Mutating a nanobody against Paenibacillus thioredoxin

The target was thioredoxin from Paenibacillus: MAIEEQTEREWLAREKAPREAVFFFTPLCGTCKIGLRMLEIAQAAGADVPIAKININYAPELRDAWRIASVPALVLVRDGEPEQAEYAMRSVDTLYRLLQTFSSS

The starting nanobody, numbered sequentially rather than by an antibody scheme: QVQLVETGGGLVQPGGSLRLSCTASGFTFSDYLMRWVRQAPGKGLEWLSGILPQSDDGTYADSVKGRFTISRDNAKNTLYLQMNSLQPDDTAVYFCAAILVYYDGGIPYLGEEDYWGQGTQVTVSS

Modelled complex:
Amino acid sequence: MAIEEQTEREWLAREKAPREAVFFFTPLCGTCKIGLRMLEIAQAAGADVPIAKININYAPELRDAWRIASVPALVLVRDGEPEQAEYAMRSVDTLYRLLQTFSSS
Amino acid sequence: QVQLVETGGGLVQPGGSLRLSCTASGFTFSDYLMRWVRQAPGKGLEWLSGILPQSDDGTYADSVKGRFTISRDNAKNTLYLQMNSLQPDDTAVYFCAAILVYYDGGIPYLGEEDYWGQGTQVTVSS
Repeated sequence: MAIEEQTEREWLAREKAPREAVFFFTPLCGTCKIGLRMLEIAQAAGADVPIAKININYAPELRDAWRIASVPALVLVRDGEPEQAEYAMRSVDTLYRLLQTFSSS
Repeated sequence: QVQLVETGGGLVQPGGSLRLSCTASGFTFSDYLMRWVRQAPGKGLEWLSGILPQSDDGTYADSVKGRFTISRDNAKNTLYLQMNSLQPDDTAVYFCAAILVYYDGGIPYLGEEDYWGQGTQVTVSS
């Protein structure tokens, strides 16, 4: 399962899953690259929450509506609405547990 | 050569318990992300539980949470699944799976190969 890049327009237009996540990044952000790798491994470990990545420089509507303070940001989305934003890419284990808790709530 | 061998399957009555084992060889077991996955008759694969490298605690699918416990014994190169309160819907072939997690420059990566065992049959029937 790959984390696909989507534009803000594509994401807003798409049918929403009951539980999904959005990873906000910028292309030259080193901590974003590390966070993305951690999420890919979490998915391999069985975290089945669909994740899209969005370049925040081209996502002003979501940034403002969801009050995204910085990147990297992993936003947990329930029925198209943000429930929680996680900025700390601490470890594969912590991200995996966060996604699994969300998937089962 | 990499091998994963599941054992411990069998026939059990509803409400019973089984403990599955997956014995690994051919790789450094403690560096691998381990998972349990099952396939019920006529159905697709269902992820059940996973345990990260060097971890002594795992996570679970909702369908088994509270009833199943994953653990690993790195000294014995063995992954376990303790299954309690078994019901007929738990009837399936149970597979263990392994994939390497490695770090380069502090950045984690997955290995290229996802290794699977042959599976062990669990049948829950009165």

All structures and outcomes described here were predicted by a model, and none was measured in an experiment.

Step 1 was Y109→V in the binder's CDR3, where the tyrosine lay against target R37. As a variant of the starting design, Y109→V was predicted to be a weaker binder. The model could not place it reliably, but a short valine probably could not replace the broad face that an aromatic ring offers an arginine. The starting design remained the current lead.

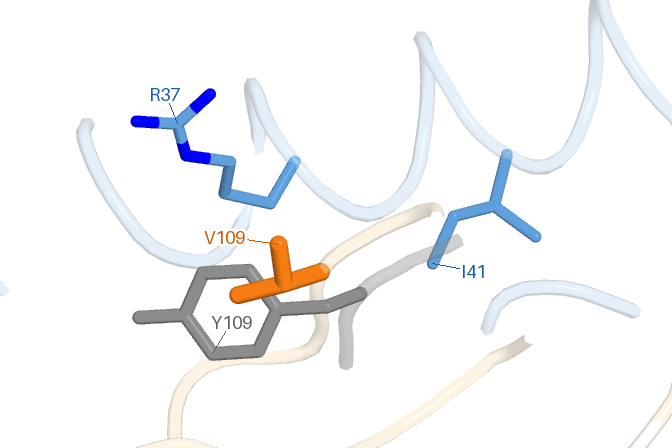
Y109→V near target R37 and I41, with the old side chain in gray, the new one in orange and target residues in blue. Here and below, any dashes link polar atoms that lie close in one sampled model; only those that persist from model to model count as bonds in the text.

Step 2 was D57→F in CDR2, replacing an aspartate that formed a salt bridge with target R97. With this mutation included, the binder was expected to outbind the current lead, so it was carried forward. F57 packed against target Y96, R97 and Q100, while binder D56 took over the bridge to R97. Binder S55 also gained a hydrogen bond to target D93, and binder T59 reached target G46. The ring likely added buried surface while its neighbor preserved the charge pairing.

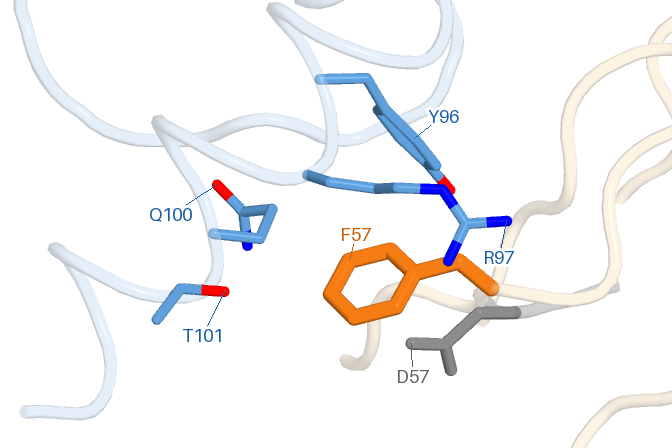
D57→F with target Y96, R97 and Q100, the old binder overlaid on the new pose.

Step 3 was L110→F in CDR3, where the leucine rested on target I41. The variant's modelled grip loosened sharply, and no dependable binding mode emerged. Both side chains are hydrophobic, so the likelier problem was the size and flat shape of the ring.

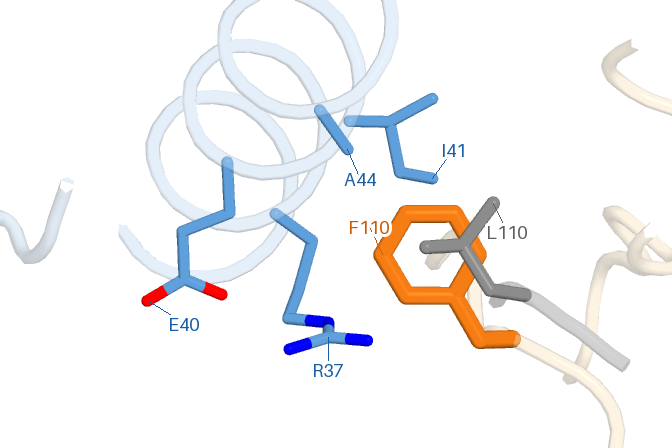
L110→F beside target R37, E40, I41 and A44.

Step 4 was T59→F + P108→E. In CDR2, T59 hydrogen-bonded to target Y96 and the A45 backbone and touched G46 and Q100. In CDR3, P108 sat against target R37, M38, I41 and V92, with a backbone hydrogen bond to R37. The pair gave a far weaker predicted binder, with no trustworthy placement. Putting a charge on a largely hydrophobic patch was a plausible cause, as was losing the threonine hydroxyl, but the two could not be separated.

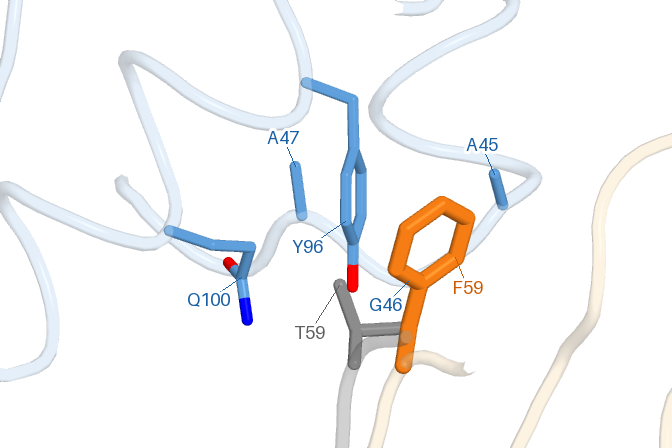
T59→F among target A45, G46, A47, Y96 and Q100.

Step 5 was Q54→T + T59→H, both in CDR2. Q54 had no lasting contact, while T59 lay between the target's A45 and G46 on one side and Y96 and Q100 on the other. With both mutations, the binder was predicted to outbind the current lead, and it took over that role. T54 hydrogen-bonded to target D93. H59 lost the bond to target A45, but kept a backbone hydrogen bond with Y96 and extended the packing to A47 and L99. The new polar contact, the fuller packing or both could have explained the gain.

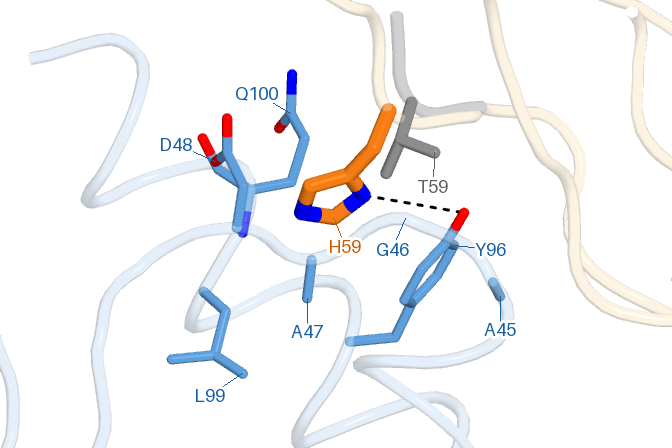
T59→H with target G46, A47, Y96, L99 and Q100.

Step 6 was F57→W + L110→W. F57 covered target Y96, R97 and Q100, and L110 touched target I41 and A44. The computed grip loosened greatly, leaving no reliable complex to inspect. Crowding at binder position 110 would have been consistent with step 3, although W57 might also have contributed.

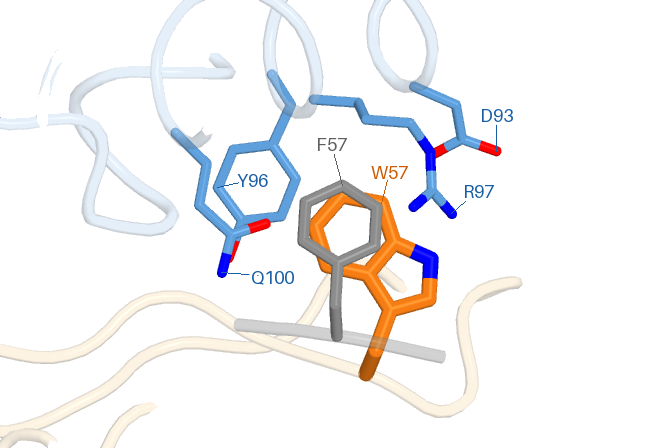
F57→W near target D93, Y96, R97 and Q100.

Step 7 was F57→L + Y109→T, removing one ring from target Y96, R97 and Q100 and another from target R37. This variant was predicted to bind far more weakly than the current lead. L57 kept target R97 and Q100 but missed Y96, T109 only grazed target R37 and I41, and binder T54 lost its hydrogen bond to target D93. The smaller side chains seemed to give up packing in both loops at once.

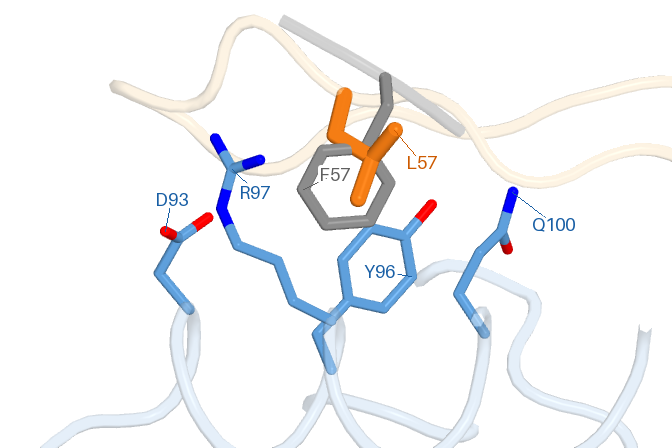
F57→L alongside target D93, Y96, R97 and Q100.

Step 8 was I107→L in CDR3, where the isoleucine touched target R37. With leucine there, the binder was expected to track the current lead closely, and the mutation was not kept. L107 leaned on target I34 instead, apparently trading one modest contact for another.

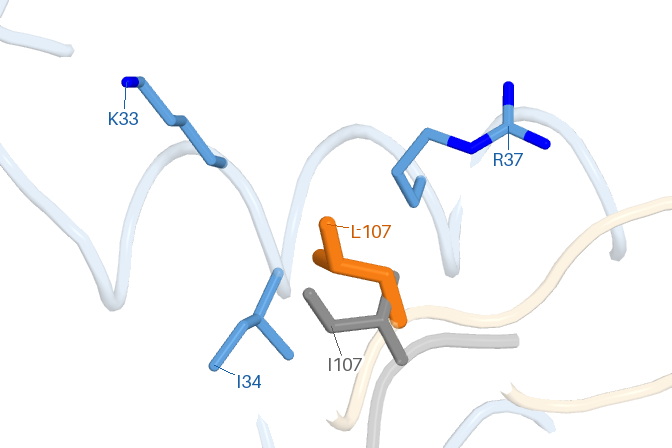
I107→L next to target K33, I34 and R37.

Step 9 was D114→E, at a CDR3 position with no persistent target contact. The predicted grip tightened, and this variant became the current lead. E114 did not engage the target either. Elsewhere, binder R35 gained a hydrogen bond to the target's A44 backbone, while H59 lost a backbone hydrogen bond to target Y96 and P108 came off target R37. An indirect effect on the loop was possible, but these contacts did not explain the gain.

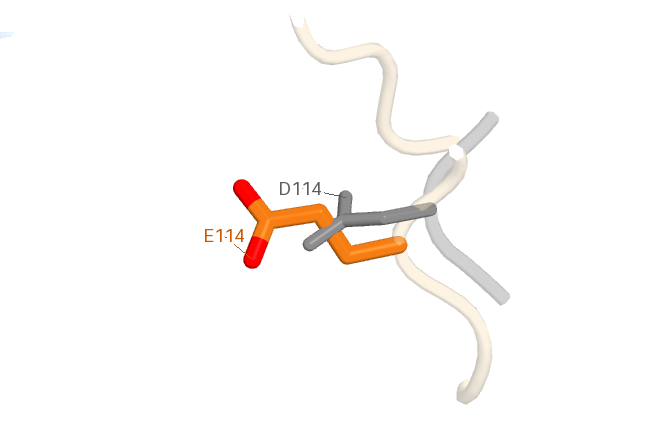
D114→E, with no target residue near enough to be drawn.

Step 10 was F57→L alone, again replacing the ring that lay over target Y96, R97 and Q100. As a variant of the current lead, it was a weaker binder in the model. L57 again missed target Y96, and new hydrogen bonds from binder S55 to target D93 and binder H59 to target Y96 did not compensate. The ring's reach therefore appeared to matter. The larger loss in step 7 suggested that Y109→T had carried its own cost, though the background differed.

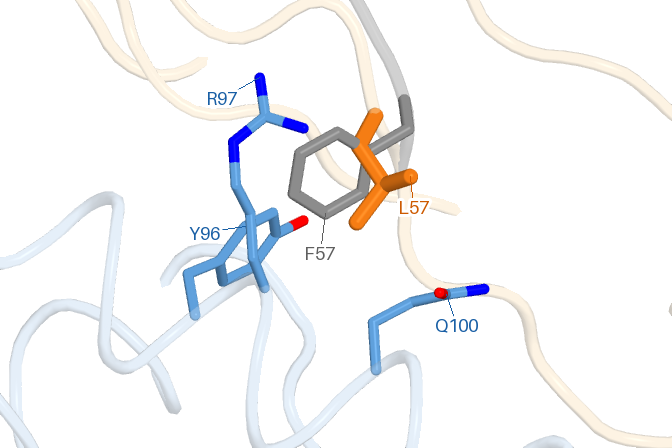
F57→L facing target Y96, R97 and Q100.

Step 11 was L33→K in CDR1, where the leucine covered target A44 and A45. With this mutation, the binder was predicted to underperform the current lead by a wide margin, and its position on the target became uncertain. Two alanine methyl groups probably offered nothing to repay stripping water from a charged amine.

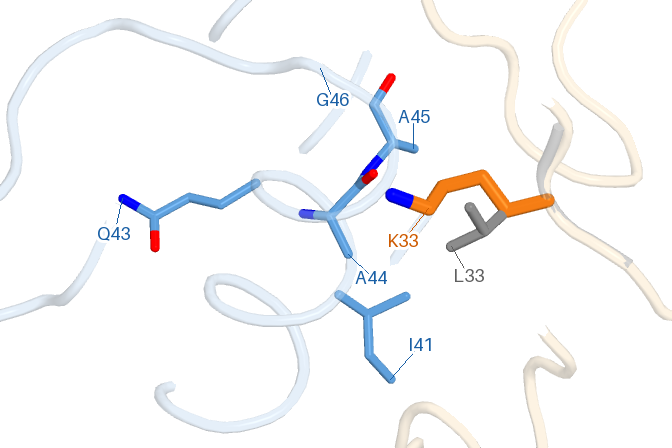
L33→K near target I41, A44 and A45, the variant overlaid on the earlier design's pose.

Step 12 was G58→T in CDR2, at a glycine that only brushed target Y96 and Q100. The modelled grip loosened severely, with no convincing bound arrangement. Glycine permits backbone angles and close approaches that a β-branched residue resists, so threonine may have disturbed the neighboring binder residues F57 and H59.

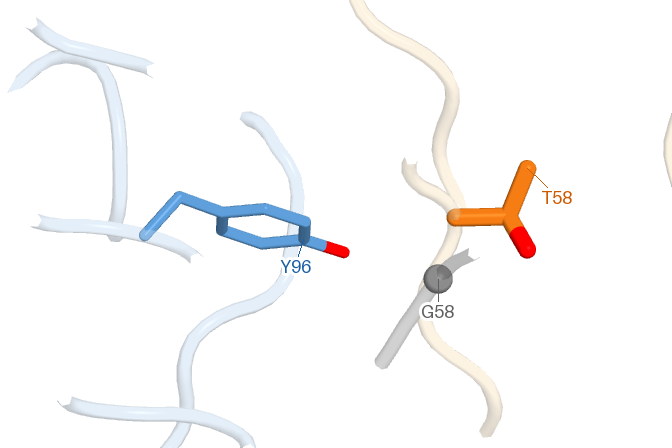
G58→T beside target Y96.

Step 13 was S55→R + Y109→E. In CDR2, S55 made only glancing contact with target D93 and Y96, while Y109 lay on target R37. The result was a much weaker predicted binder. That was despite two new salt bridges, from R55 to target D93 and from E109 to target R37. R55 also came close to the like-charged target R97, and binder D56 lost its bridge to that residue. Repulsion, the broken bridge or the missing ring could each have outweighed the new pairs.

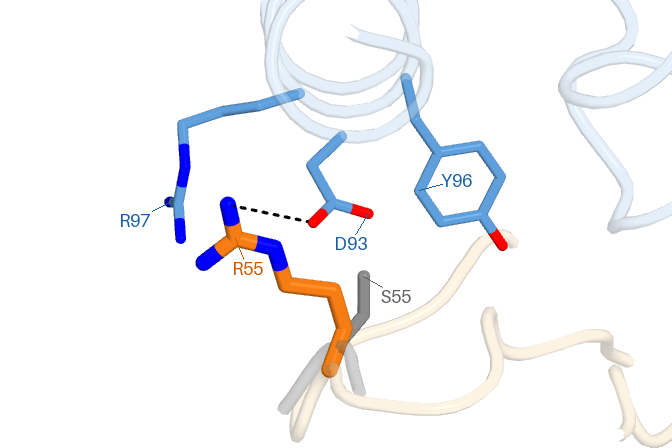
S55→R with target D93, Y96 and R97.

Step 14 was I51→W in CDR2, where the isoleucine's backbone hydrogen-bonded to the backbone of target A45. Carrying tryptophan, the binder was expected to fall far short of the current lead. W51 made no stable contact, binder G50 lost its backbone hydrogen bond to target Y96, and F57 slipped off target Y96 and Q100, although binder W47 picked up target A45. The bulky side chain probably displaced this stretch of CDR2, even though the original contact ran through the main chain.

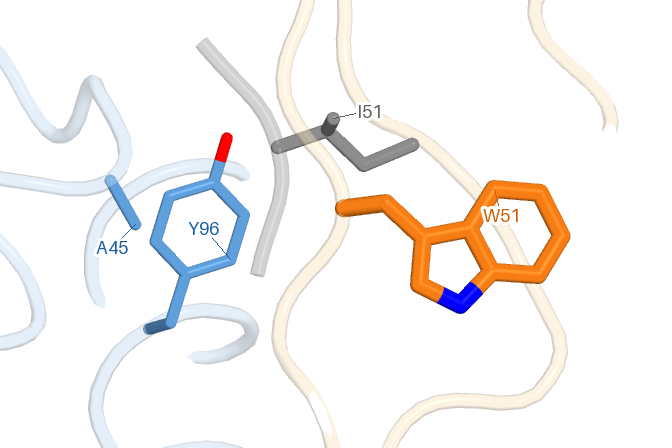
I51→W near target A45 and Y96.

Step 15 was L33→W, at the leucine lying over target A44 and A45. The computed grip became far looser, and the model settled on no reliable placement. Tryptophan carries no charge, so alongside step 11 this suggested that the site was limited in room as well as nonpolar.

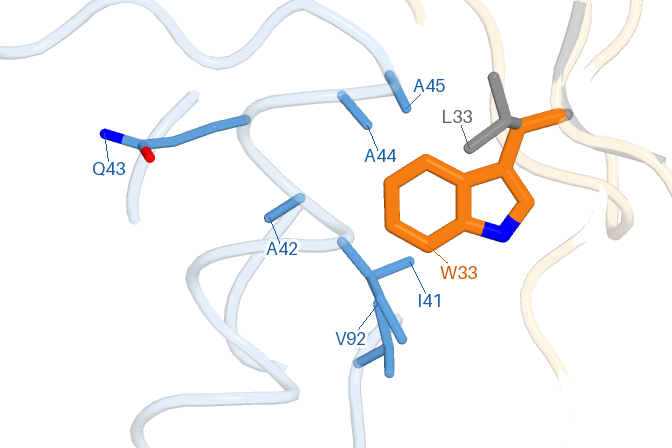
L33→W with target I41, A44, A45 and V92, the variant overlaid on the earlier design's pose.

Step 16 was L33→V, changing the same contact with target A44 and A45. This variant was predicted to be about as effective a binder as the current lead, which stayed in place. V33 touched only target A45. Binder H59 exchanged one hydrogen bond with target Y96 for another and lost target L99. A smaller aliphatic side chain seemed much easier to accommodate here than a large or charged one.

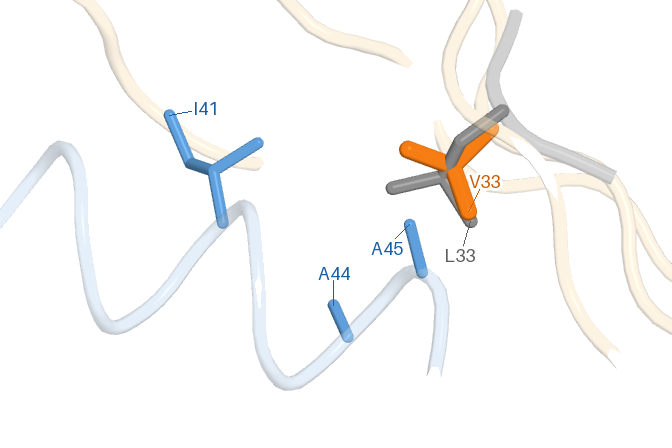
L33→V beside target I41, A44 and A45.

Step 17 was S55→E, at the serine that skimmed target D93 and Y96. With glutamate included, the binder was predicted to underperform the current lead. E55 formed a salt bridge with target R97, but binder D56 lost its own, and the new carboxylate sat against the like-charged target D93. As with arginine in step 13, a charge here apparently could not reach one member of the target's D93 and R97 pair without nearing the other.

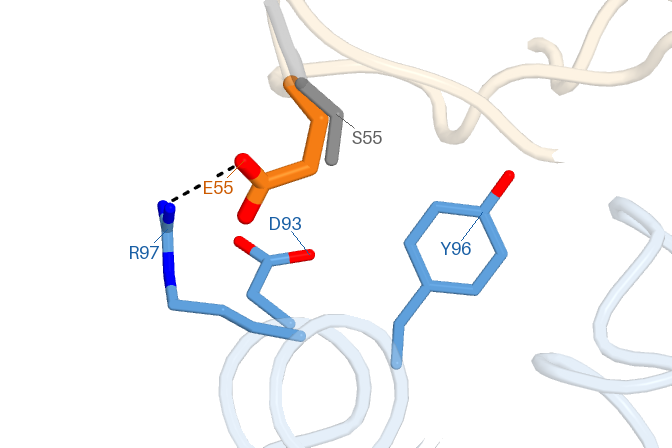
S55→E among target D93, Y96 and R97.

Step 18 was R35→K + I51→L. In CDR1, R35 hydrogen-bonded to the backbone of target A44, and I51 paired backbone to backbone with target A45. The predicted grip loosened greatly. K35 held no regular contact, L51 scarcely reached target A45 and Y96, and binder L110 lost target A44. Binder S55 gained contacts with target D93 and Y96, and H59 a backbone hydrogen bond to the latter. Losing both bonds to the target's main chain likely mattered more, though neither mutation was tested alone.

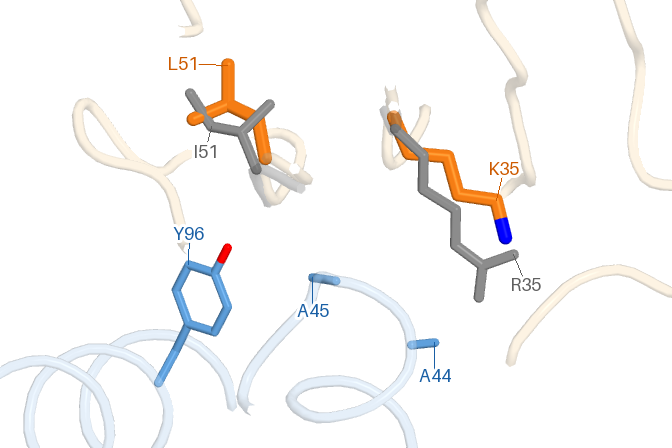
R35→K + I51→L with target A44, A45 and Y96.

Step 19 was H59→L. The histidine hydrogen-bonded to the backbones of target G46 and Y96 and also packed against A47, L99 and Q100. As a variant of the current lead, H59→L was computed to be a weaker binder. Leucine retained most of the packing and a bond from its own backbone to target Y96, but lost target L99 and the hydrogen bond to G46. The site appeared to reward a side chain that could both fill it and bond to the target's main chain.

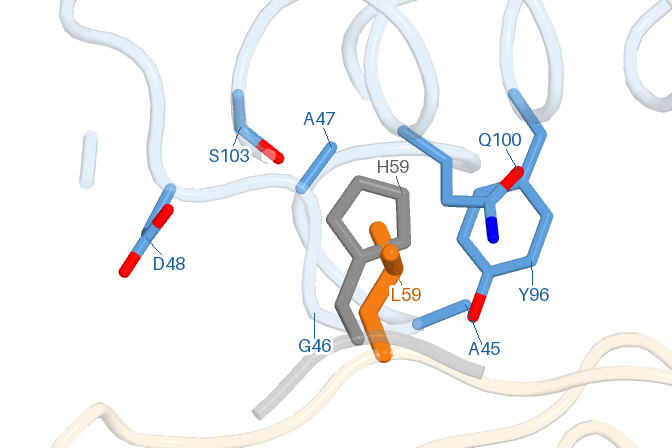
H59→L surrounded by target G46, A47, Y96 and Q100.

The best design overall carried Q54→T + D57→F + T59→H + D114→E. It had a confidently modelled interface and was predicted to bind far better than the start.

Its sequence was: QVQLVETGGGLVQPGGSLRLSCTASGFTFSDYLMRWVRQAPGKGLEWLSGILPTSDFGHYADSVKGRFTISRDNAKNTLYLQMNSLQPDDTAVYFCAAILVYYDGGIPYLGEEEYWGQGTQVTVSS

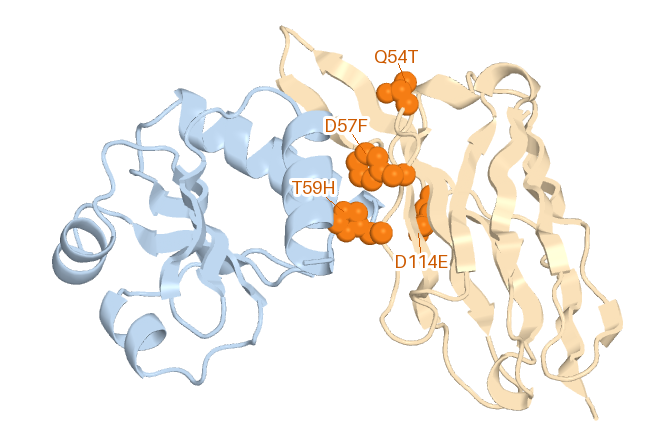
The whole final complex, with the target in pale blue, the binder in pale orange and the side chains that differ from the start as orange spheres.

Taken together, the predictions favored a binder whose CDR2 covered the target helix bearing D93, Y96, R97 and Q100, along with the nearby G46 and A47 loop. On the binder, that meant phenylalanine at 57 for broad packing, an acidic D56 to pair with target R97, and histidine at 59 for packing plus hydrogen bonds. They also favored keeping G58, a small neutral residue at 55, and R35 and I51, which bonded to the target's backbone at A44 and A45. Binder T54 was never tested alone, and E114 helped for no evident reason.

Along the target helix running through I34, R37, I41 and A44, the predictions favored modest aliphatic side chains on the binder: leucine or valine at 33, isoleucine or leucine at 107, and leucine at 110. These went with P108 on target I41 and V92, and a tyrosine at 109 against target R37. They disfavored large rings at binder positions 33, 51 and 110, lysine at 33, a charge at 55, and new salt bridges that came at the expense of existing contacts.